# Side-chain edits in a nanobody designed against an Actinomycetota transcriptional regulator

The target is a transcriptional regulator from Actinomycetota, possibly a single domain of it.

Target sequence: MFDTDQYWVQAAPFRALVARFLDLTGLPWPLIARHAGVPPAVVHRLLYGRDGRAPGRIPSDCARRLLAVDETQLVRLARDRYR

Starting nanobody, numbered sequentially rather than by an antibody scheme: DVQLVESGGGVVQPGGSLRLSCVASGYTDAILEIGWYRQAPGKEREKVAHIDVLGEINYADSAKGRFTISRDESKNTVYLQMNSLRPEDTAAYYCRARDLLTKVDYWGQGTLVTVSS

Folding the sequences together gives this model.
């Protein structure tokens, strides 16, 4: 119940995961962010960095939401959009 | 490919301590889980401890309270601090990493720990 760990995790695995979602689906990154329930700014920084520098860490809650994305549902979303 | 190199094994007396290190290399940026396994002579390999991609830690019952896993993210290194060692801890200790995207397991070559008087 108590999640006392407000913490930041290594970003690199989640950058790789988001890149996979993009590659798999062809969806614009904002739709991936919306589907995952992750703030667009977090996903944008993850993909493109800030001032040319990729973030080293992201919030654990964002990481959990990205891990929870069902790739099958994401592919279905892409098919519906590009029909 | 990911490469894992263990070190820090050796011979210690019962009650002693050792710190094992596992250095990861080879362009890894998507590891789901990394941890330690061990295999004693004539026994099956068993999990000792791991850290998942969210930094959450899990220990085998045999390790709880005596062993501590930790990670130095700046060095791509995972440690196993082993305290209060017992003869039954004698084993080859292996580092294992699992890739988030491919689900492939990578194993190190092992480092030997011997606990005897």
């Amino acid at each position: 119940m108590f999640d006392t760990d407000q913490y930041w995790v290594q970003a690199a695995p989640f950058r790789a995961l988001v890149a996979r979602f993009l590659d798999l689906t062809g969806l614009p990154w904002p739709l991936i962010a919306r589907h995952a329930g992750v703030p667009p700014a977090v996903v944008h920084r993850l993909l493109y960095g800030r001032d040319g520098r990729a973030p080293g860490r992201i919030p654990s809650d964002c990481a959990r939401r990205l891990l929870a994305v069902d790739e099958t549902q994401l592919v279905r979303l892409a098919r519906d959009r590009y029909r | 490919d990911v490469q894992l190199v263990e070190s820090g094994g050796g011979v210690v007396q019962p009650g002693g301590s050792l710190r094992l290190s596992c250095v990861a290399s080879g362009y890894t940026d998507a590891i789901l889980e990394i941890g330690w396994y061990r295999q004693a002579p004539g026994k099956e390999r068993e999990k000792v401890a791991h850290i998942d991609v969210l930094g959450e830690i899990n220990y085998a019952d045999s390790a709880k309270g005596r062993f501590t896993i930790s990670r130095d993210e700046s060095k791509n290194t995972v440690y196993l601090q082993m305290n209060s060692l017992r003869p039954e801890d004698t084993a080859a200790y292996y580092c294992r990493a699992r890739d988030l995207l491919t689900k492939v397991d990578y194993w190190g070559q092992g480092t030997l720990v011997t606990v005897s008087s």

All structures and binding outcomes here are computational predictions, not measurements.

## Step 1. E56G

After E56G, the binder is predicted to bind as before. Glu56, in CDR2, forms a salt bridge with the target's Arg64, whereas glycine makes no lasting contact. The bridge therefore seems to contribute little to the predicted binding, perhaps because water competes for both charges. The starting design remains the parent, the design on which the next edit is made.

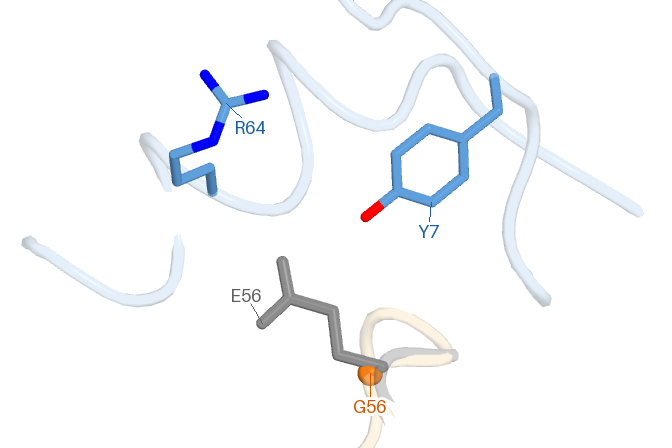
E56G near target Tyr7 and Arg64, with the old side chain in gray, the new one in orange and target residues in blue. The close-ups each come from a single predicted structure, whose polar contacts are dashed; the text goes by what most predictions agree on, which may be fewer bonds.

## Step 2. A30K and L54D

The A30K/L54D variant is predicted to lose affinity. In the parent, Ala30 of CDR1 grazes the target's Pro13 and Ala16. Leu54 of CDR2 rests against target Ala63, Arg64 and Leu67 and makes a backbone hydrogen bond with Tyr7. The variant cannot be placed reliably on the target. Both edits bring charge to largely nonpolar surfaces, so either could be responsible, and neither is kept.

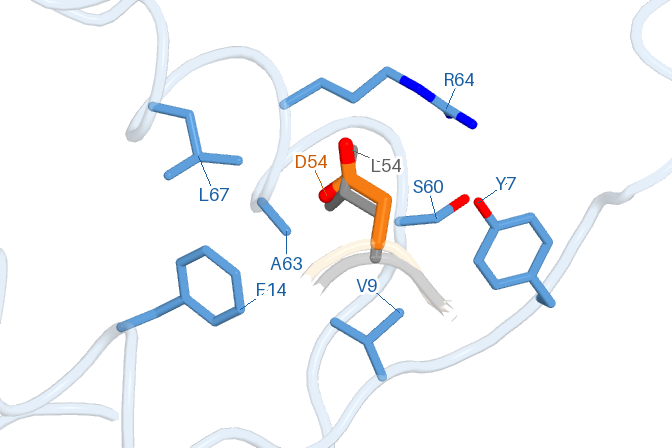
L54D, overlaid on the parent's pose, with target residues including Tyr7, Ala63, Arg64 and Leu67.

## Step 3. A30E and L101N

Built from the parent, the A30E/L101N variant is the weaker binder in the prediction. Leu101, in CDR3, lies against Ala16, Leu17 and Arg20 on a target helix. Asparagine is a polar substitute for that hydrocarbon contact, while Glu30 puts a charge near target Pro13. No dependable binding mode emerges, and the two effects cannot be separated. The parent stands.

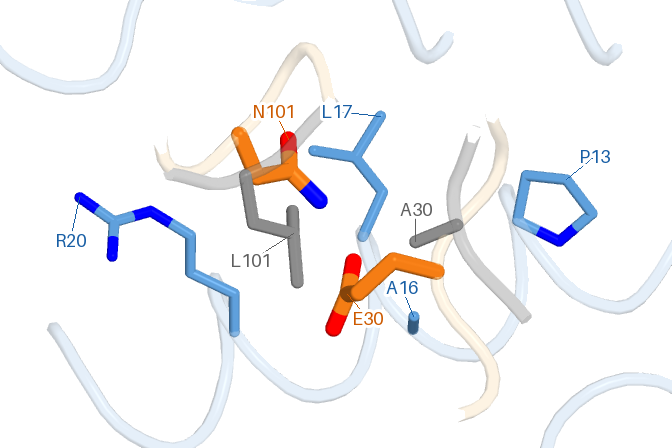
L101N and A30E, overlaid on the parent's pose, with target Pro13, Ala16, Leu17 and Arg20.

## Step 4. D29T and L101E

After D29T and L101E, the binder is expected to bind more loosely. Asp29 of CDR1 only brushes the target's Ala12 and Pro13, so the larger change is plausibly at binder position 101. Glutamate there could in principle pair with target Arg20, but it would sacrifice the nonpolar contact with Ala16 and Leu17. The variant's placement is uncertain, and both edits are dropped.

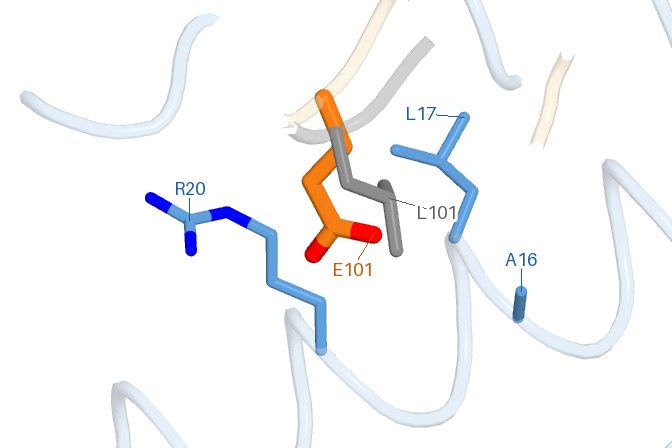
L101E, overlaid on the parent's pose, with target Ala16, Leu17 and Arg20.

## Step 5. D29N and L100Y

The D29N/L100Y variant loses predicted affinity. Leu100 of CDR3 sits against the target's Pro13, and the longer, rigid tyrosine may not fit the same space. Asn29 also removes a charge at the edge of the interface. With two edits and no trustworthy model of the complex, the cause stays open. Neither edit is retained.

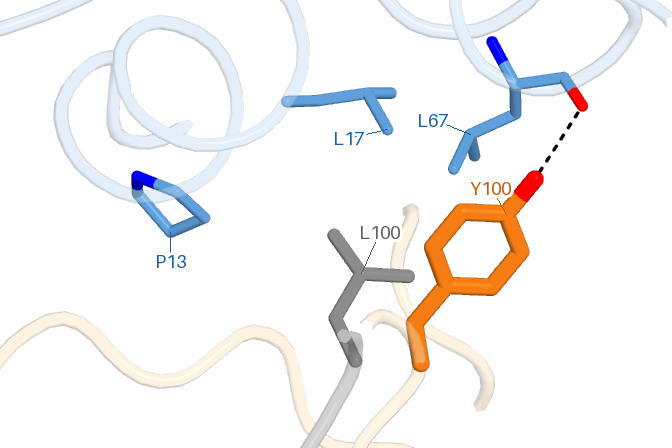
L100Y with target Pro13, Leu17 and Leu67.

## Step 6. V53I

Compared with the parent, the V53I variant is expected to be the weaker binder. Val53 of CDR2 nestles among the target's Pro13, Phe14 and Leu67. Isoleucine keeps the nonpolar, branched character and adds just one carbon, yet the complex is no longer well defined. This suggests a site with little spare room. Val53 stays.

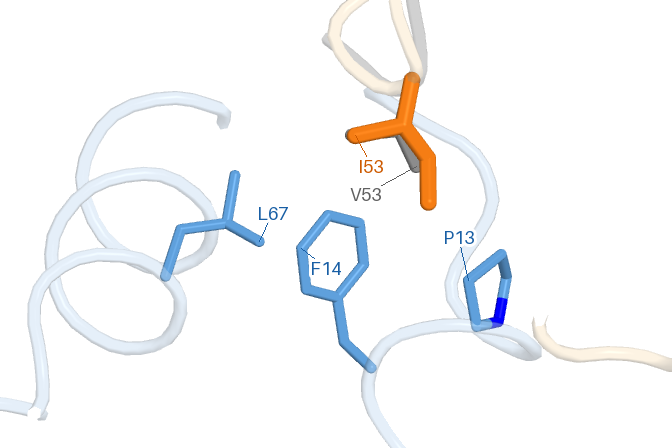
V53I with target Pro13, Phe14 and Leu67.

## Step 7. L54V

After L54V, the binder is predicted to bind less tightly, and no reliable pose is found. Valine is shorter than leucine and branches closer to the backbone, so it may fail to reach the surface formed by target Ala63, Arg64 and Leu67. Being nonpolar is apparently not enough here. The parent keeps Leu54.

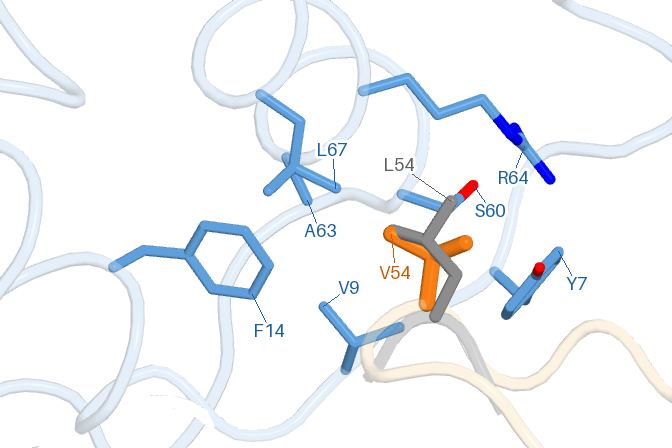
L54V with target residues including Phe14, Ala63, Arg64 and Leu67.

## Step 8. L54F

The L54F variant is computed to lose affinity. Phenylalanine offers the same target patch a larger, flat side chain, but it too leaves the binder without a convincing placement. Since both smaller and larger hydrophobic residues fare worse, the site probably selects for leucine's shape. The edit is discarded.

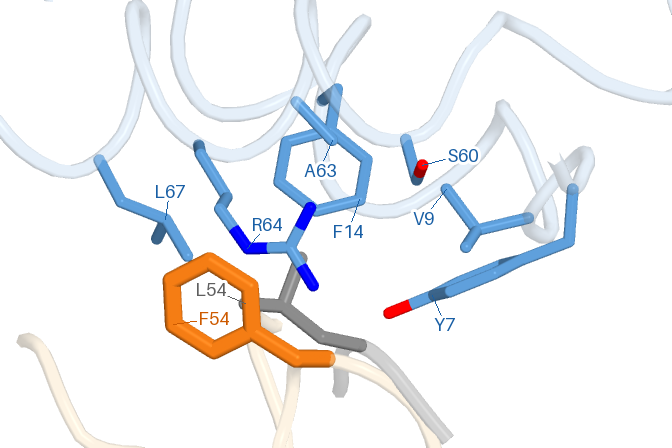
L54F, overlaid on the parent's pose, with target residues including Phe14, Ala63, Arg64 and Leu67.

## Step 9. D29I and L101I

The D29I/L101I variant, built from the parent, is predicted to be the stronger binder. Ile29 gives up the faint contact that aspartate had with target Ala12 and Pro13. Ile101 retains target Leu17 and Arg20 but not Ala16. Meanwhile, the binder's unedited Ala30 settles against target Pro13, hinting at a small shift of CDR1. This step alone cannot divide the credit, and both edits pass into the new parent.

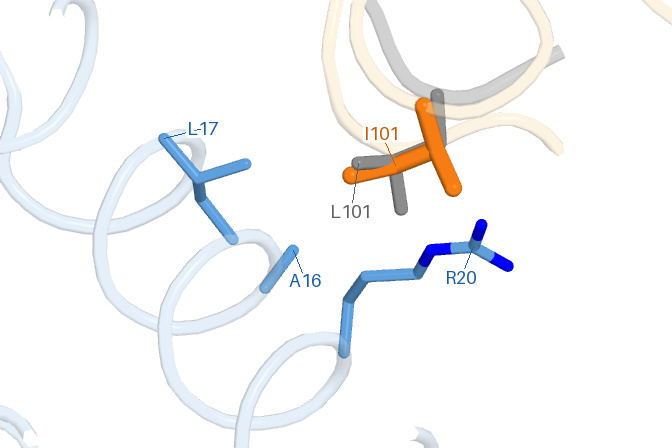
L101I with target Ala16, Leu17 and Arg20.

## Step 10. I29D

After I29D, the binder is computed to bind more loosely. The restored aspartate again skims target Ala12 and Pro13, and the binder's Ala30 loses its hold on Pro13. Because Ile101 is unchanged, this reversal shows that Ile29 contributes to the predicted binding despite having no persistent target contact. It may act indirectly, by positioning its neighbor or by removing a charge from beside a nonpolar surface. Ile29 is kept.

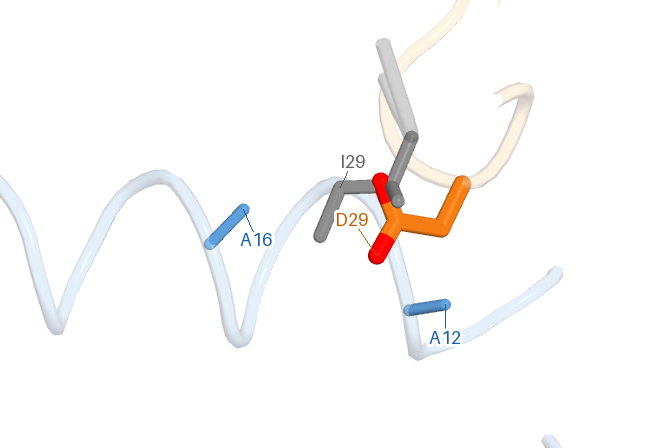
I29D with target Ala12 and Ala16.

## Step 11. G55I

The G55I variant gains predicted affinity. Gly55 of CDR2 has no stable contact with the target, whereas isoleucine reaches Val9 on a target strand. The new side chain plausibly extends the nonpolar interface next to the binder's Leu54, and replacing glycine may also stiffen the loop. This variant becomes the parent.

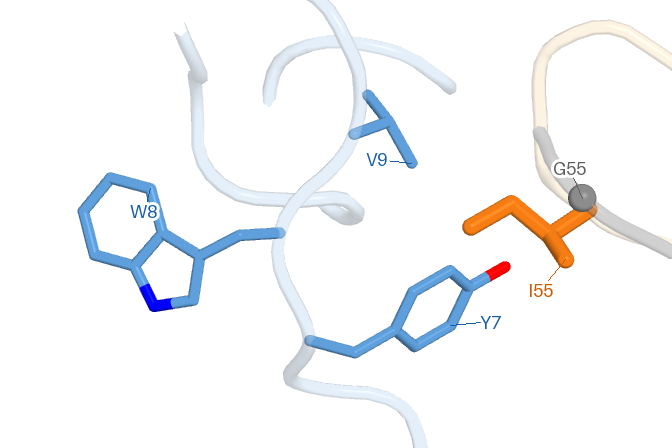
G55I with target Tyr7, Trp8 and Val9.

## Step 12. L54N

Built from the new parent, the L54N variant is by far the weaker binder in the model. Asparagine branches at the same point as leucine but presents a polar amide to target Ala63, Arg64 and Leu67. The binder's position becomes uncertain, suggesting that a similar outline cannot replace leucine's hydrocarbon surface. The edit is not carried forward.

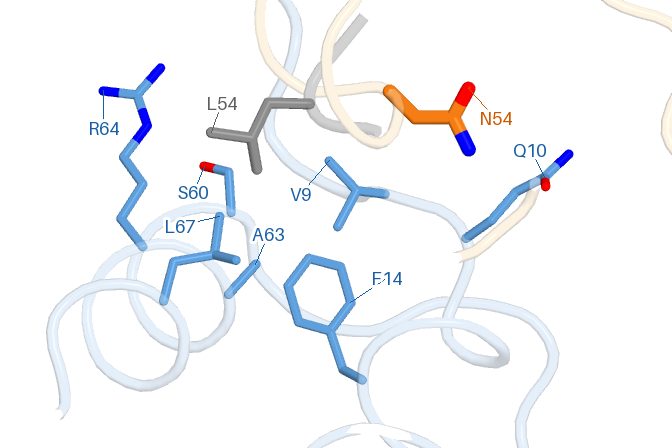
L54N with target residues including Phe14, Ala63, Arg64 and Leu67.

## Step 13. L54D

After L54D, here made alone, the binder is predicted to bind much more loosely and has no credible pose. The nearby target Arg64 might seem to invite an acid, but the binder's leucine also lies against Ala63 and Leu67, where shielding a carboxylate from water would be costly. This edit could by itself account for the loss in step 2. Leu54 remains.

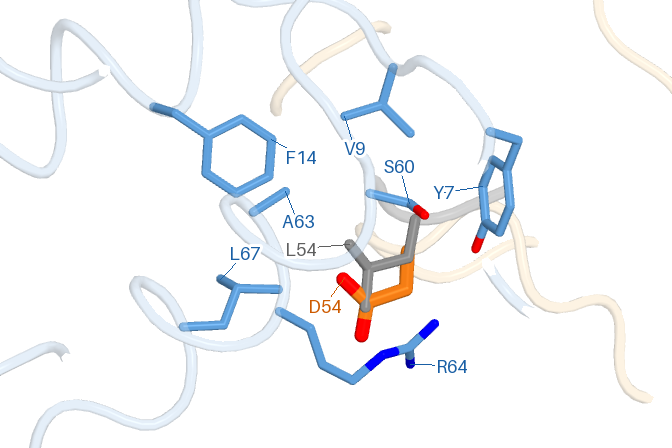
L54D, overlaid on the parent's pose, with target residues including Tyr7, Ala63, Arg64 and Leu67.

## Step 14. I55M

The I55M variant is expected to keep its affinity. Methionine makes only glancing contact with target Val9, where isoleucine sits more firmly. Close packing there thus seems inessential, and some of the benefit over glycine may come from restraining the loop. With no clear gain, the parent retains Ile55.

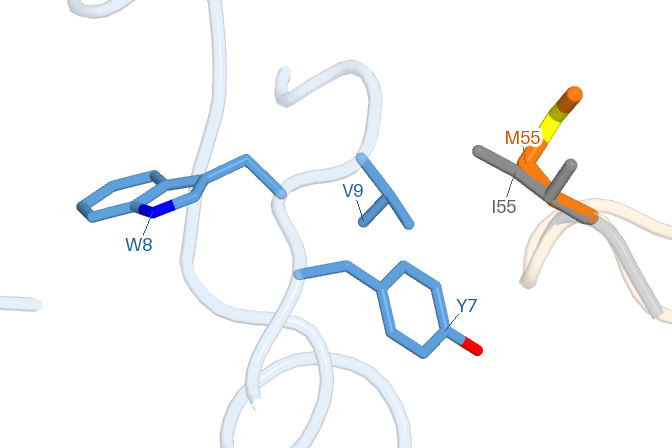
I55M with target Tyr7, Trp8 and Val9.

## Step 15. L54M

Relative to the parent, the L54M variant is predicted to be a much weaker binder. Methionine is nonpolar and close to leucine in volume, but it is unbranched and more flexible. No well-supported complex results, which again suggests that the patch around target Ala63 and Leu67 needs both leucine's shape and its chemistry. The parent is unchanged.

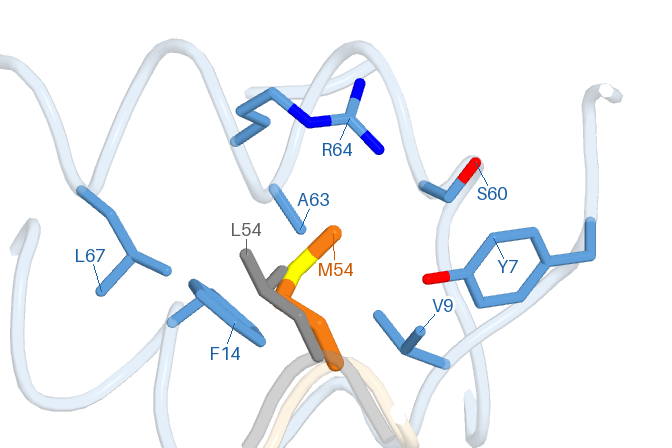
L54M with target residues including Phe14, Ala63, Arg64 and Leu67.

## Step 16. L32R

After L32R, the binder is predicted to bind more tightly. Leu32 of CDR1 makes only marginal contact with target Leu67, while arginine lies properly against it. No salt bridge with the target appears. The gain may instead come from arginine's long aliphatic stem, which can cover a nonpolar residue while its charged tip stays in water. Arg32 joins the parent.

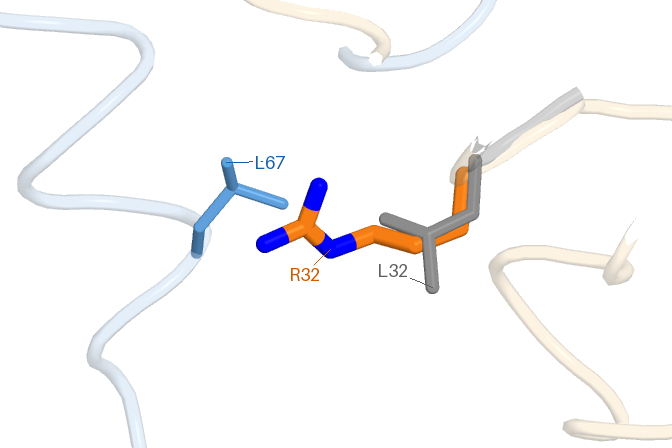
L32R with target Leu67.

## Step 17. R32F

The R32F variant is predicted to lose much of its affinity. Phenylalanine does not maintain the contact with target Leu67. The binder's Ala30 also comes away from target Pro13, and its Ile101 from target Arg20, so the disturbance spreads across the interface. Reach and flexibility appear to matter more than hydrophobicity at binder position 32. Arginine is retained.

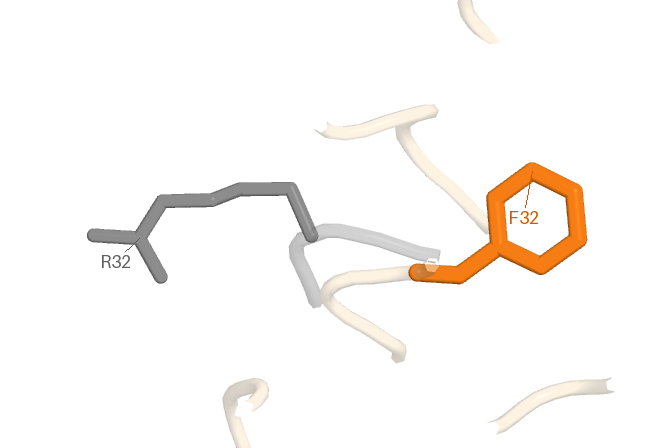
R32F, with the parent overlaid on the variant's pose and no target residue near enough to draw.

## Step 18. A30S and I101L

The A30S/I101L variant, made from the parent, is the weaker binder by prediction. Ser30 lacks alanine's contact with target Pro13. Leu101 meets target Ala16, Leu17 and Arg20, just as isoleucine does in the current parent. The contacts point toward the polar serine as the cause, although neither edit is tested alone. Both are dropped.

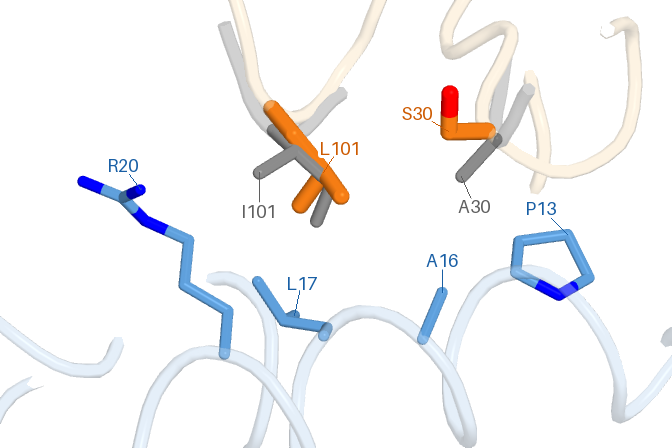
I101L and A30S with target Pro13, Ala16, Leu17 and Arg20.

## Step 19. A30R and L100F

After A30R and L100F, the binder is expected to bind far more loosely. In the parent, both Ala30 and Leu100 touch target Pro13, and Leu100 now reaches Leu17 as well. Two bulkier residues may crowd this helix surface, but the variant's pose is too uncertain to tell which matters. Neither is adopted.

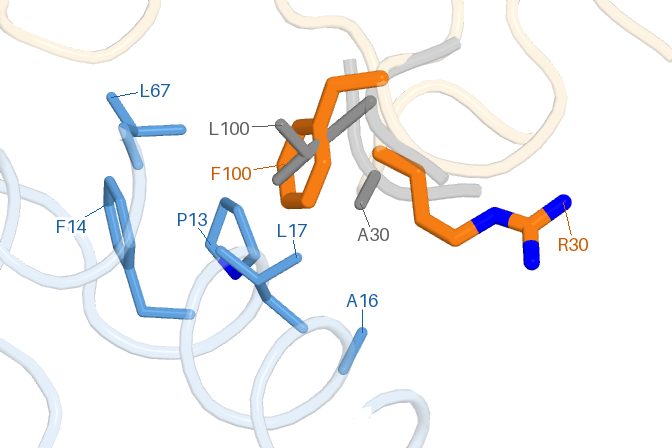
L100F and A30R with target residues including Pro13, Ala16 and Leu17.

## The resulting design

The best design overall is the one from step 16, carrying D29I, L32R, G55I and L101I. It is predicted to bind far better than the starting nanobody, and its interface is modelled with confidence.

Final sequence: DVQLVESGGGVVQPGGSLRLSCVASGYTIAIREIGWYRQAPGKEREKVAHIDVLIEINYADSAKGRFTISRDESKNTVYLQMNSLRPEDTAAYYCRARDLITKVDYWGQGTLVTVSS

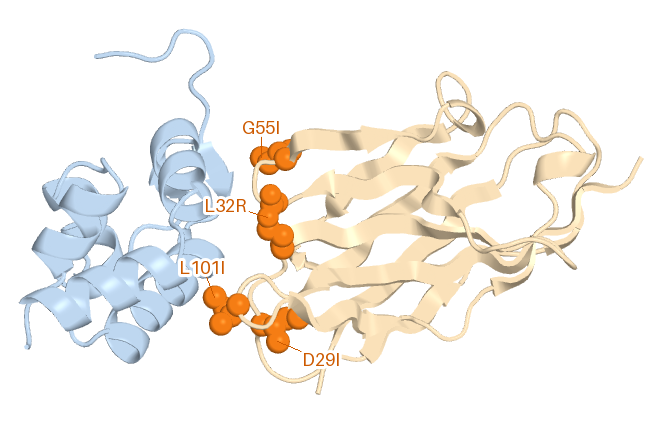
The final complex, with the target in pale blue, the binder in pale orange and side chains that differ from the start as orange spheres.

## What the predictions favor against this target

The predictions favor closely fitted aliphatic side chains on the target's helical surface. CDR2 appears central, with Val53 against target Pro13, Phe14 and Leu67, and Leu54 against target Ala63, Arg64 and Leu67, with a backbone hydrogen bond to Tyr7. Even conservative replacements at these two binder positions weaken predicted binding. The binder's Ala30, Leu100 and Ile101 cover the target helix from Pro13 to Arg20, although the evidence for them comes from paired edits.

Around this core, the models prefer isoleucine to aspartate at binder position 29, a long, flexible arginine at 32 beside target Leu67, and isoleucine or methionine at 55 near target Val9. The salt bridge from binder Glu56 to target Arg64 appears dispensable. Framework Glu73 hydrogen-bonds to target Gln10 and forms a salt bridge with Arg57, but its importance is untested.

The predictions argue against extra bulk at binder position 53, any of the tested substitutes for Leu54, and phenylalanine at 32. More tentatively, they disfavor aromatic rings at 100 and polar or charged side chains at 30 and 101.